Biochemist: What are we starting from?

Structural biologist: An 80-residue minibinder against the head-tail connector protein of Clostridium paraputrificum. All structures and binding effects here are computed, not measured.

Biochemist: The target sequence is: MNIPKELIEEIKDYLNVYDEKDEVIENIILEAQIYIDTTVGEAYKNNEKKSRLAKVLLKKLCSDLYDNRSMNITSQVKRDTIAQTILDALSLESEGEYV

The starting binder is: SRELEFLKEFKKALDDKDLKAALKVFKKNGIKSKEDFKKLMKSIFSDEDFDEEEFGEDEDFIEDLAELIFEAIEKVEKNQ

How does it sit?

Structural biologist: Binder helix 4 lays Phe61, Leu65, Leu68 and Ile69 across two target helices, around Lys49 to Val56 and Ile82 to Ala89. Its Asp64 and Glu67 pair with target Arg52 and Lys49. Helix 1 meets target Thr81, Gln84 and Asp88.

Biochemist: Is predicted binding lower or higher after K11R?

Structural biologist: Essentially the same, so the baseline stands. Arginine keeps lysine's hydrogen bond to target Gln84 and adds a salt bridge to Asp88, without evident benefit.

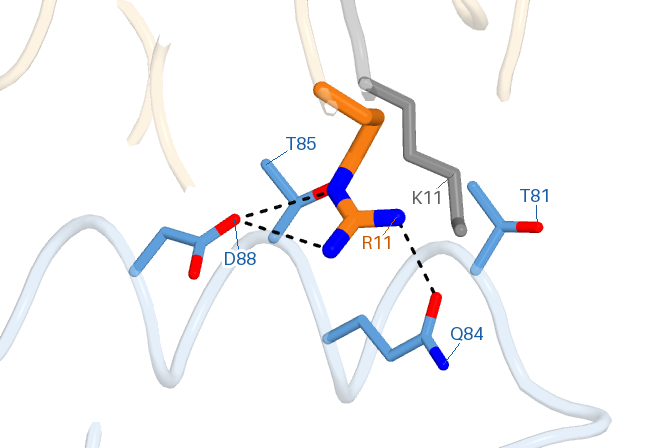
K11R near target Gln84 and Asp88, with the old side chain gray, the new one orange and target residues blue. The close-ups each come from a single predicted structure, whose polar contacts are dashed; the description keeps to bonds found in a majority of the models.

Biochemist: What is the predicted verdict on L19V/I62E: help, hindrance or neither?

Structural biologist: A large hindrance. The shorter valine in helix 2 hardly reaches target Leu92, and Glu62 loses isoleucine's marginal contact with target Ile82. Either mutation could be responsible.

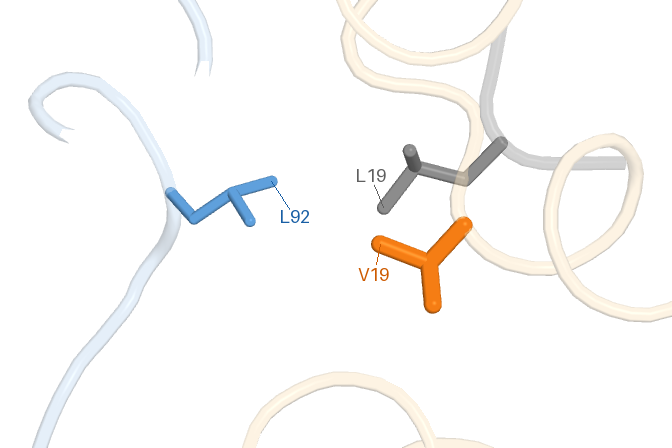
L19V beside target Leu92.

Biochemist: Does L14K/E48V/I69L undermine the baseline?

Structural biologist: Yes, predicted binding falls. Binder Lys14 gains bonds to target Asp88 and Ser91, but Leu69 loses target Leu92, and Val48 makes no lasting contact. The new polar bonds may not repay the lost packing.

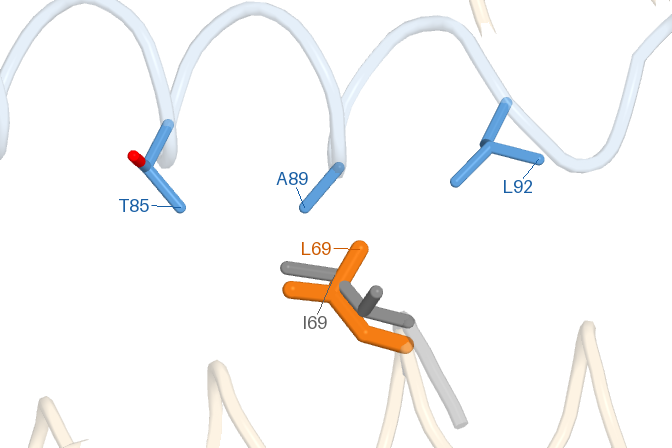
I69L near target Thr85, Ala89 and Leu92.

Biochemist: Up, down or flat for L7Y/K17R/L68V?

Structural biologist: Up in the prediction, making this variant the baseline. The pose shifts. Tyr7 keeps leucine's contact with target Thr81 and adds a hydrogen bond to Thr85, while Arg17 forms a salt bridge with target Asp88. The smaller Val68 adds target Leu53 and Ala89 to Lys49 and Lys50. Any of these could contribute.

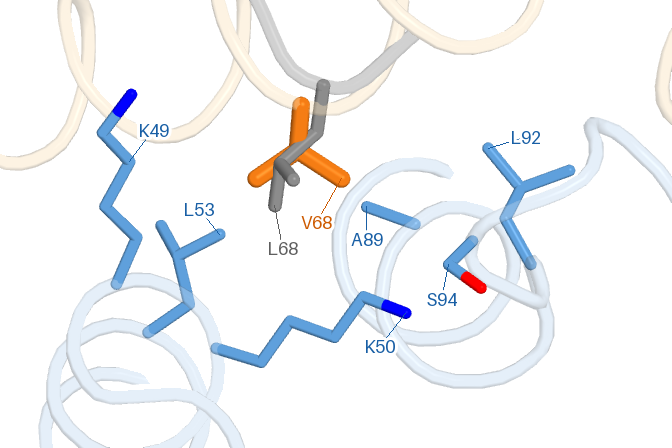
L68V among target Lys49, Lys50, Leu53 and Ala89.

Biochemist: Does D47S strengthen predicted binding?

Structural biologist: Yes, and it joins the baseline. Neither side chain at this loop position holds a target contact, so the effect seems indirect. Elsewhere, binder Glu54 gains a salt bridge to target Lys60.

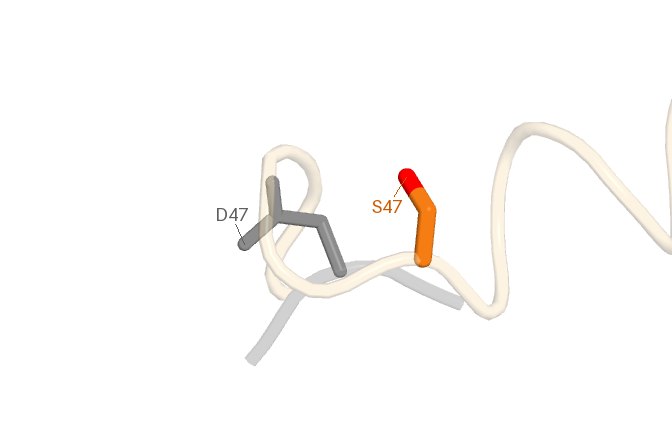
D47S, with no target residue close enough to draw.

Biochemist: Is binding expected to be lower or higher after V68L/E71A?

Structural biologist: Lower. Leu68 touches target Lys49 and Lys50 but gives up valine's contacts with Leu53 and Ala89. Ala71 cannot keep glutamate's salt bridge to target Lys49. Both losses plausibly matter.

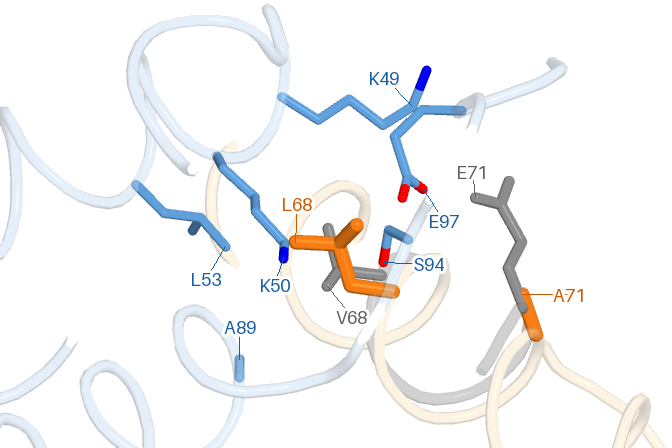
V68L/E71A near target Lys49, Lys50, Leu53 and Ala89.

Biochemist: Does K34L help or hinder in the model?

Structural biologist: Neither, really, so it isn't kept. It removes a helix 3 positive charge near target Lys49, but that repulsion apparently costs little.

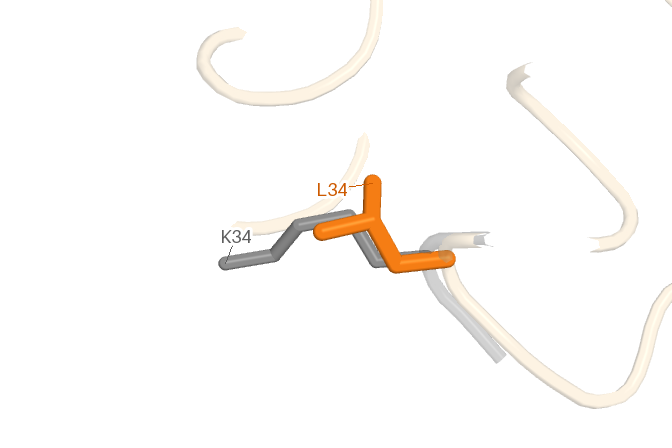
K34L, with no target residue within drawing range.

Biochemist: Does E52V/E67D undermine what the baseline does well?

Structural biologist: No, it is predicted to build on it, and both mutations carry forward. In the binder's loop, Val52 rests against target Ile82, which glutamate only grazed. Asp67 preserves the salt bridge to target Lys49. The hydrophobic contact is an appealing explanation, though neither mutation appears alone.

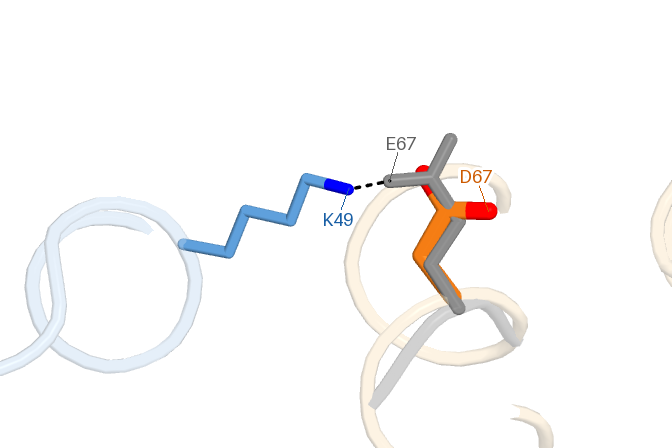
E67D beside target Lys49.

Biochemist: Is the forecast up, down or flat for K11R/L65M/A72D?

Structural biologist: Sharply down. Arg11 trades target Thr81 and Gln84 for Thr85 and Asp88, while Met65 keeps leucine's partners. Asp72 puts a negative charge against target Leu92 and near Glu93. That mismatch is my suspect, but it isn't isolated.

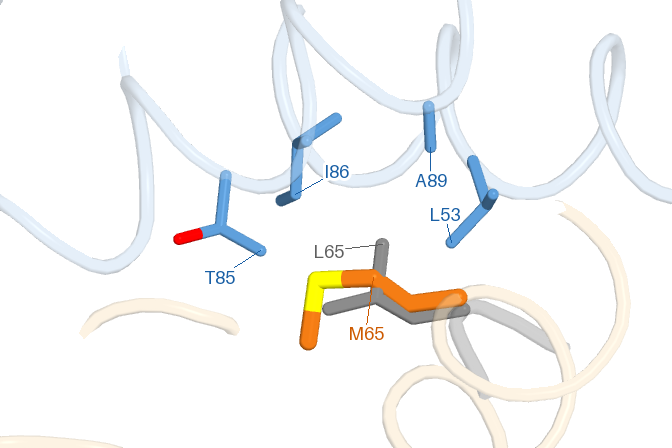
L65M among target Leu53, Thr85, Ile86 and Ala89.

Biochemist: Does V68I/A72L strengthen binding?

Structural biologist: No, predicted binding gets much weaker. Ile68 gains target Lys49 but loses Ala89. Leu72 still touches target Leu92, but binder Leu19 no longer does. Extra bulk on this face of helix 4 may disturb the fit.

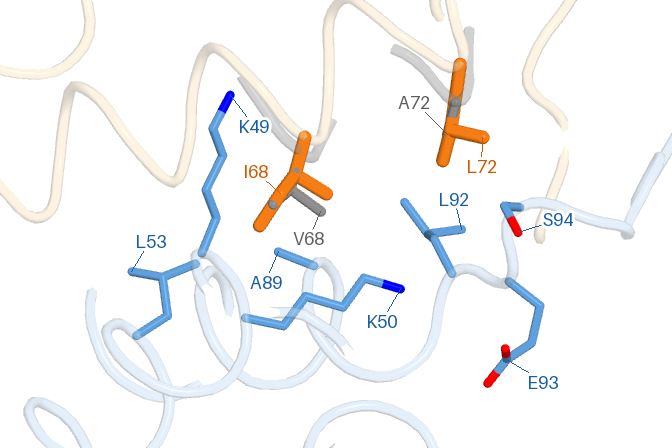
V68I/A72L near target Lys49, Leu53, Ala89 and Leu92.

Biochemist: Lower or higher after D64E?

Structural biologist: Far lower, by prediction. The salt bridge to target Arg52 survives, but the longer side chain leaves target Lys49, and binder Phe61 loses target Leu53. The charge is unchanged, so length seems to matter.

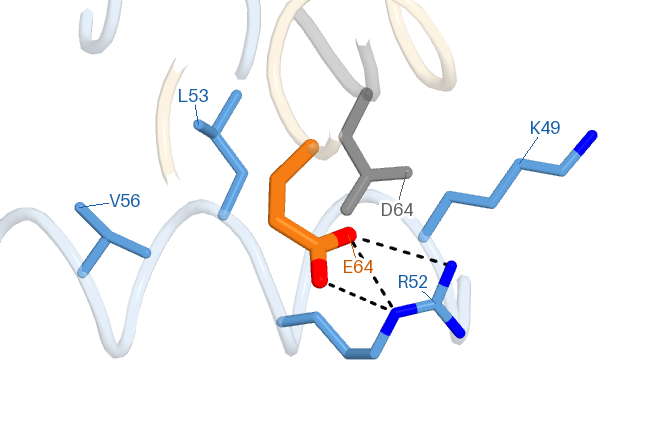
D64E near target Lys49, Arg52 and Leu53.

Biochemist: What's the verdict on L19I/D67H?

Structural biologist: A large predicted hindrance. Ile19 only brushes target Leu92, as valine did, suggesting that leucine's shape reaches it better. His67 still touches target Lys49 but forfeits the salt bridge. Their effects can't be separated.

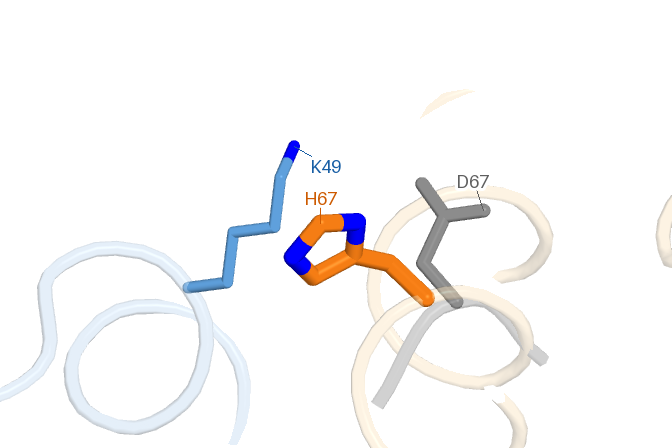
D67H beside target Lys49.

Biochemist: Does G56L undermine the baseline?

Structural biologist: Yes, modelled binding weakens. The binder's glycine just grazes target Tyr14, and leucine finds no stable partner. Perhaps the loop needs glycine's backbone freedom; the direct contacts explain little.

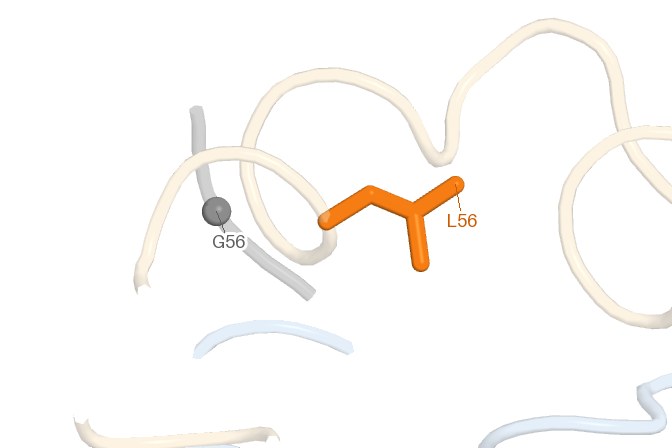
G56L, with the old binder overlaid on the new pose and no target residue close enough to draw.

Biochemist: Up, down or flat for R17K/K34E?

Structural biologist: Flat in the prediction, so the baseline stays. Lys17 loses arginine's bonds to target Asp88 and Ser91, and Glu34 removes the like charge near target Lys49. Either the effects cancel or both are minor.

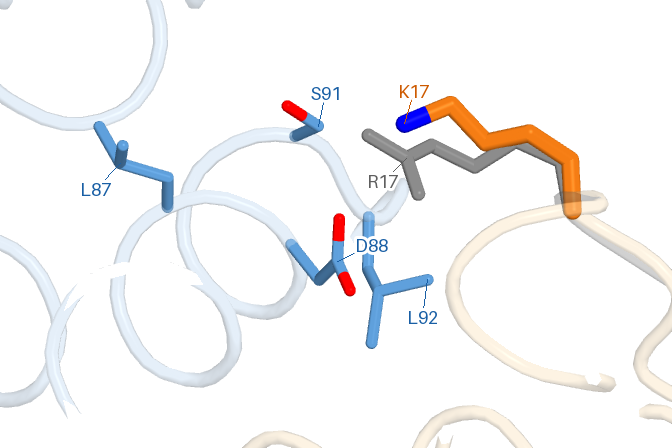
R17K near target Asp88 and Ser91.

Biochemist: Does D15S/F55V/D64E strengthen binding?

Structural biologist: No, it is predicted to be much weaker. Ser15 removes a like charge near target Asp88, but Val55 abandons the patch that phenylalanine covers: target Val56, Lys60, Asp80, Ile82, Ala83 and Ile86. Since D64E is very costly alone, the ring's share is uncertain.

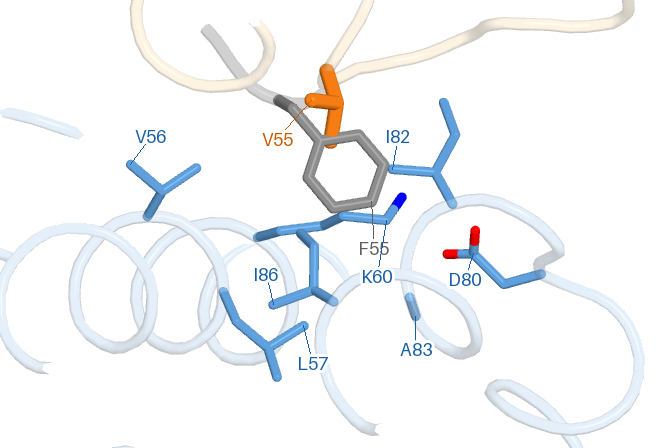
F55V near target Val56, Lys60, Ile82 and Ile86.

Biochemist: Is computed binding lower or higher after L14F/N79D?

Structural biologist: Lower. Binder Phe14 adds target Leu92 to its Asp88 contact, while binder Ile69 loses target Ala89, so the ring may crowd the fit. Binder position 79 has no lasting contact either way.

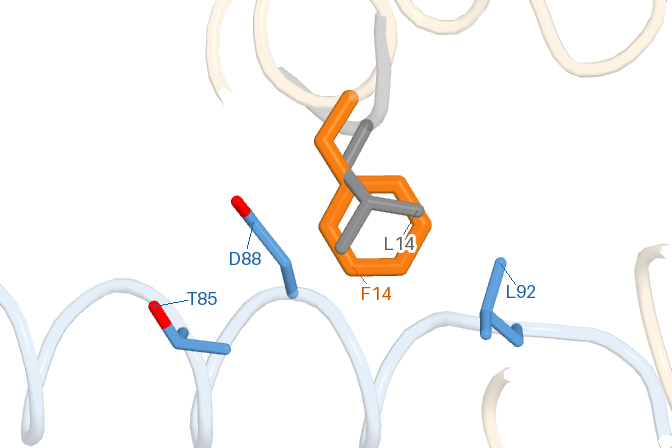
L14F near target Thr85, Asp88 and Leu92.

Biochemist: And Y7H: help, hindrance or neither?

Structural biologist: A large hindrance in the model. Histidine still touches target Thr81 but lacks tyrosine's hydrogen bond to Thr85, and binder Phe50 loses Thr81. Tyrosine's reach and hydroxyl probably suit this spot.

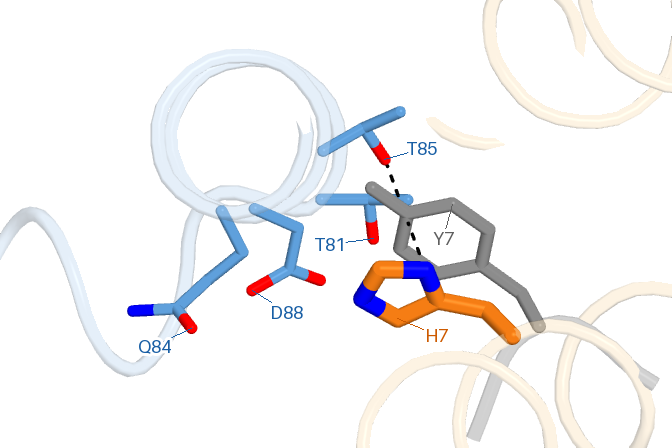
Y7H near target Thr81 and Thr85, with the old binder overlaid on the new pose.

Biochemist: Which design comes out best?

Structural biologist: The one carrying L7Y/K17R/D47S/E52V/E67D/L68V, with a confidently modelled interface and far better predicted binding than the start.

Its sequence is: SRELEFYKEFKKALDDRDLKAALKVFKKNGIKSKEDFKKLMKSIFSSEDFDVEEFGEDEDFIEDLADVIFEAIEKVEKNQ

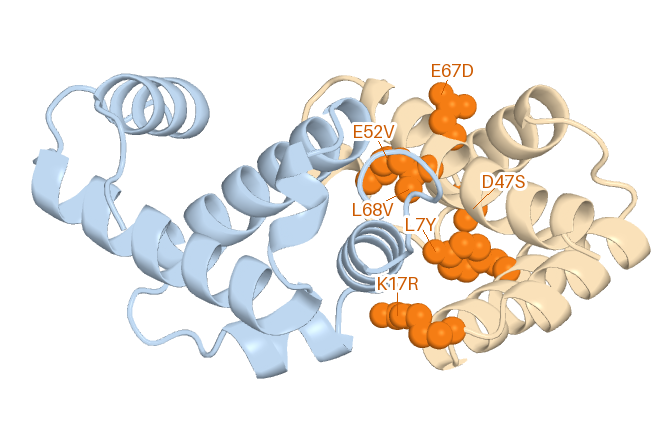
The final complex, with the target pale blue, the binder pale orange and side chains that differ from the start as orange spheres.

Biochemist: So what does this target want from a binder?

Structural biologist: The predictions favor close hydrophobic coverage of target Leu53, Val56, Ile82, Ile86 and Ala89, supplied by binder Phe50, Val52, Phe55, Phe61, Leu65, Val68 and Ile69. Binder Leu19 and the small Ala72 cover target Leu92. Around that core, they favor acidic binder residues at 64, 67 and 71 facing target Arg52 and Lys49. The clearest single-position preferences in the binder are aspartate at 64, tyrosine at 7 reaching target Thr85, and serine at 47 and glycine at 56 in the loop.

They disfavor lengthening binder Asp64 or replacing Tyr7 with histidine. Less certainly, because those mutations come in groups, they argue against extra bulk at binder 14, 68 or 72, a negative charge at 72, and valine or isoleucine at 19. Adding salt bridges to target Asp88 or removing the binder's positive charge at 34 brings no clear predicted gain.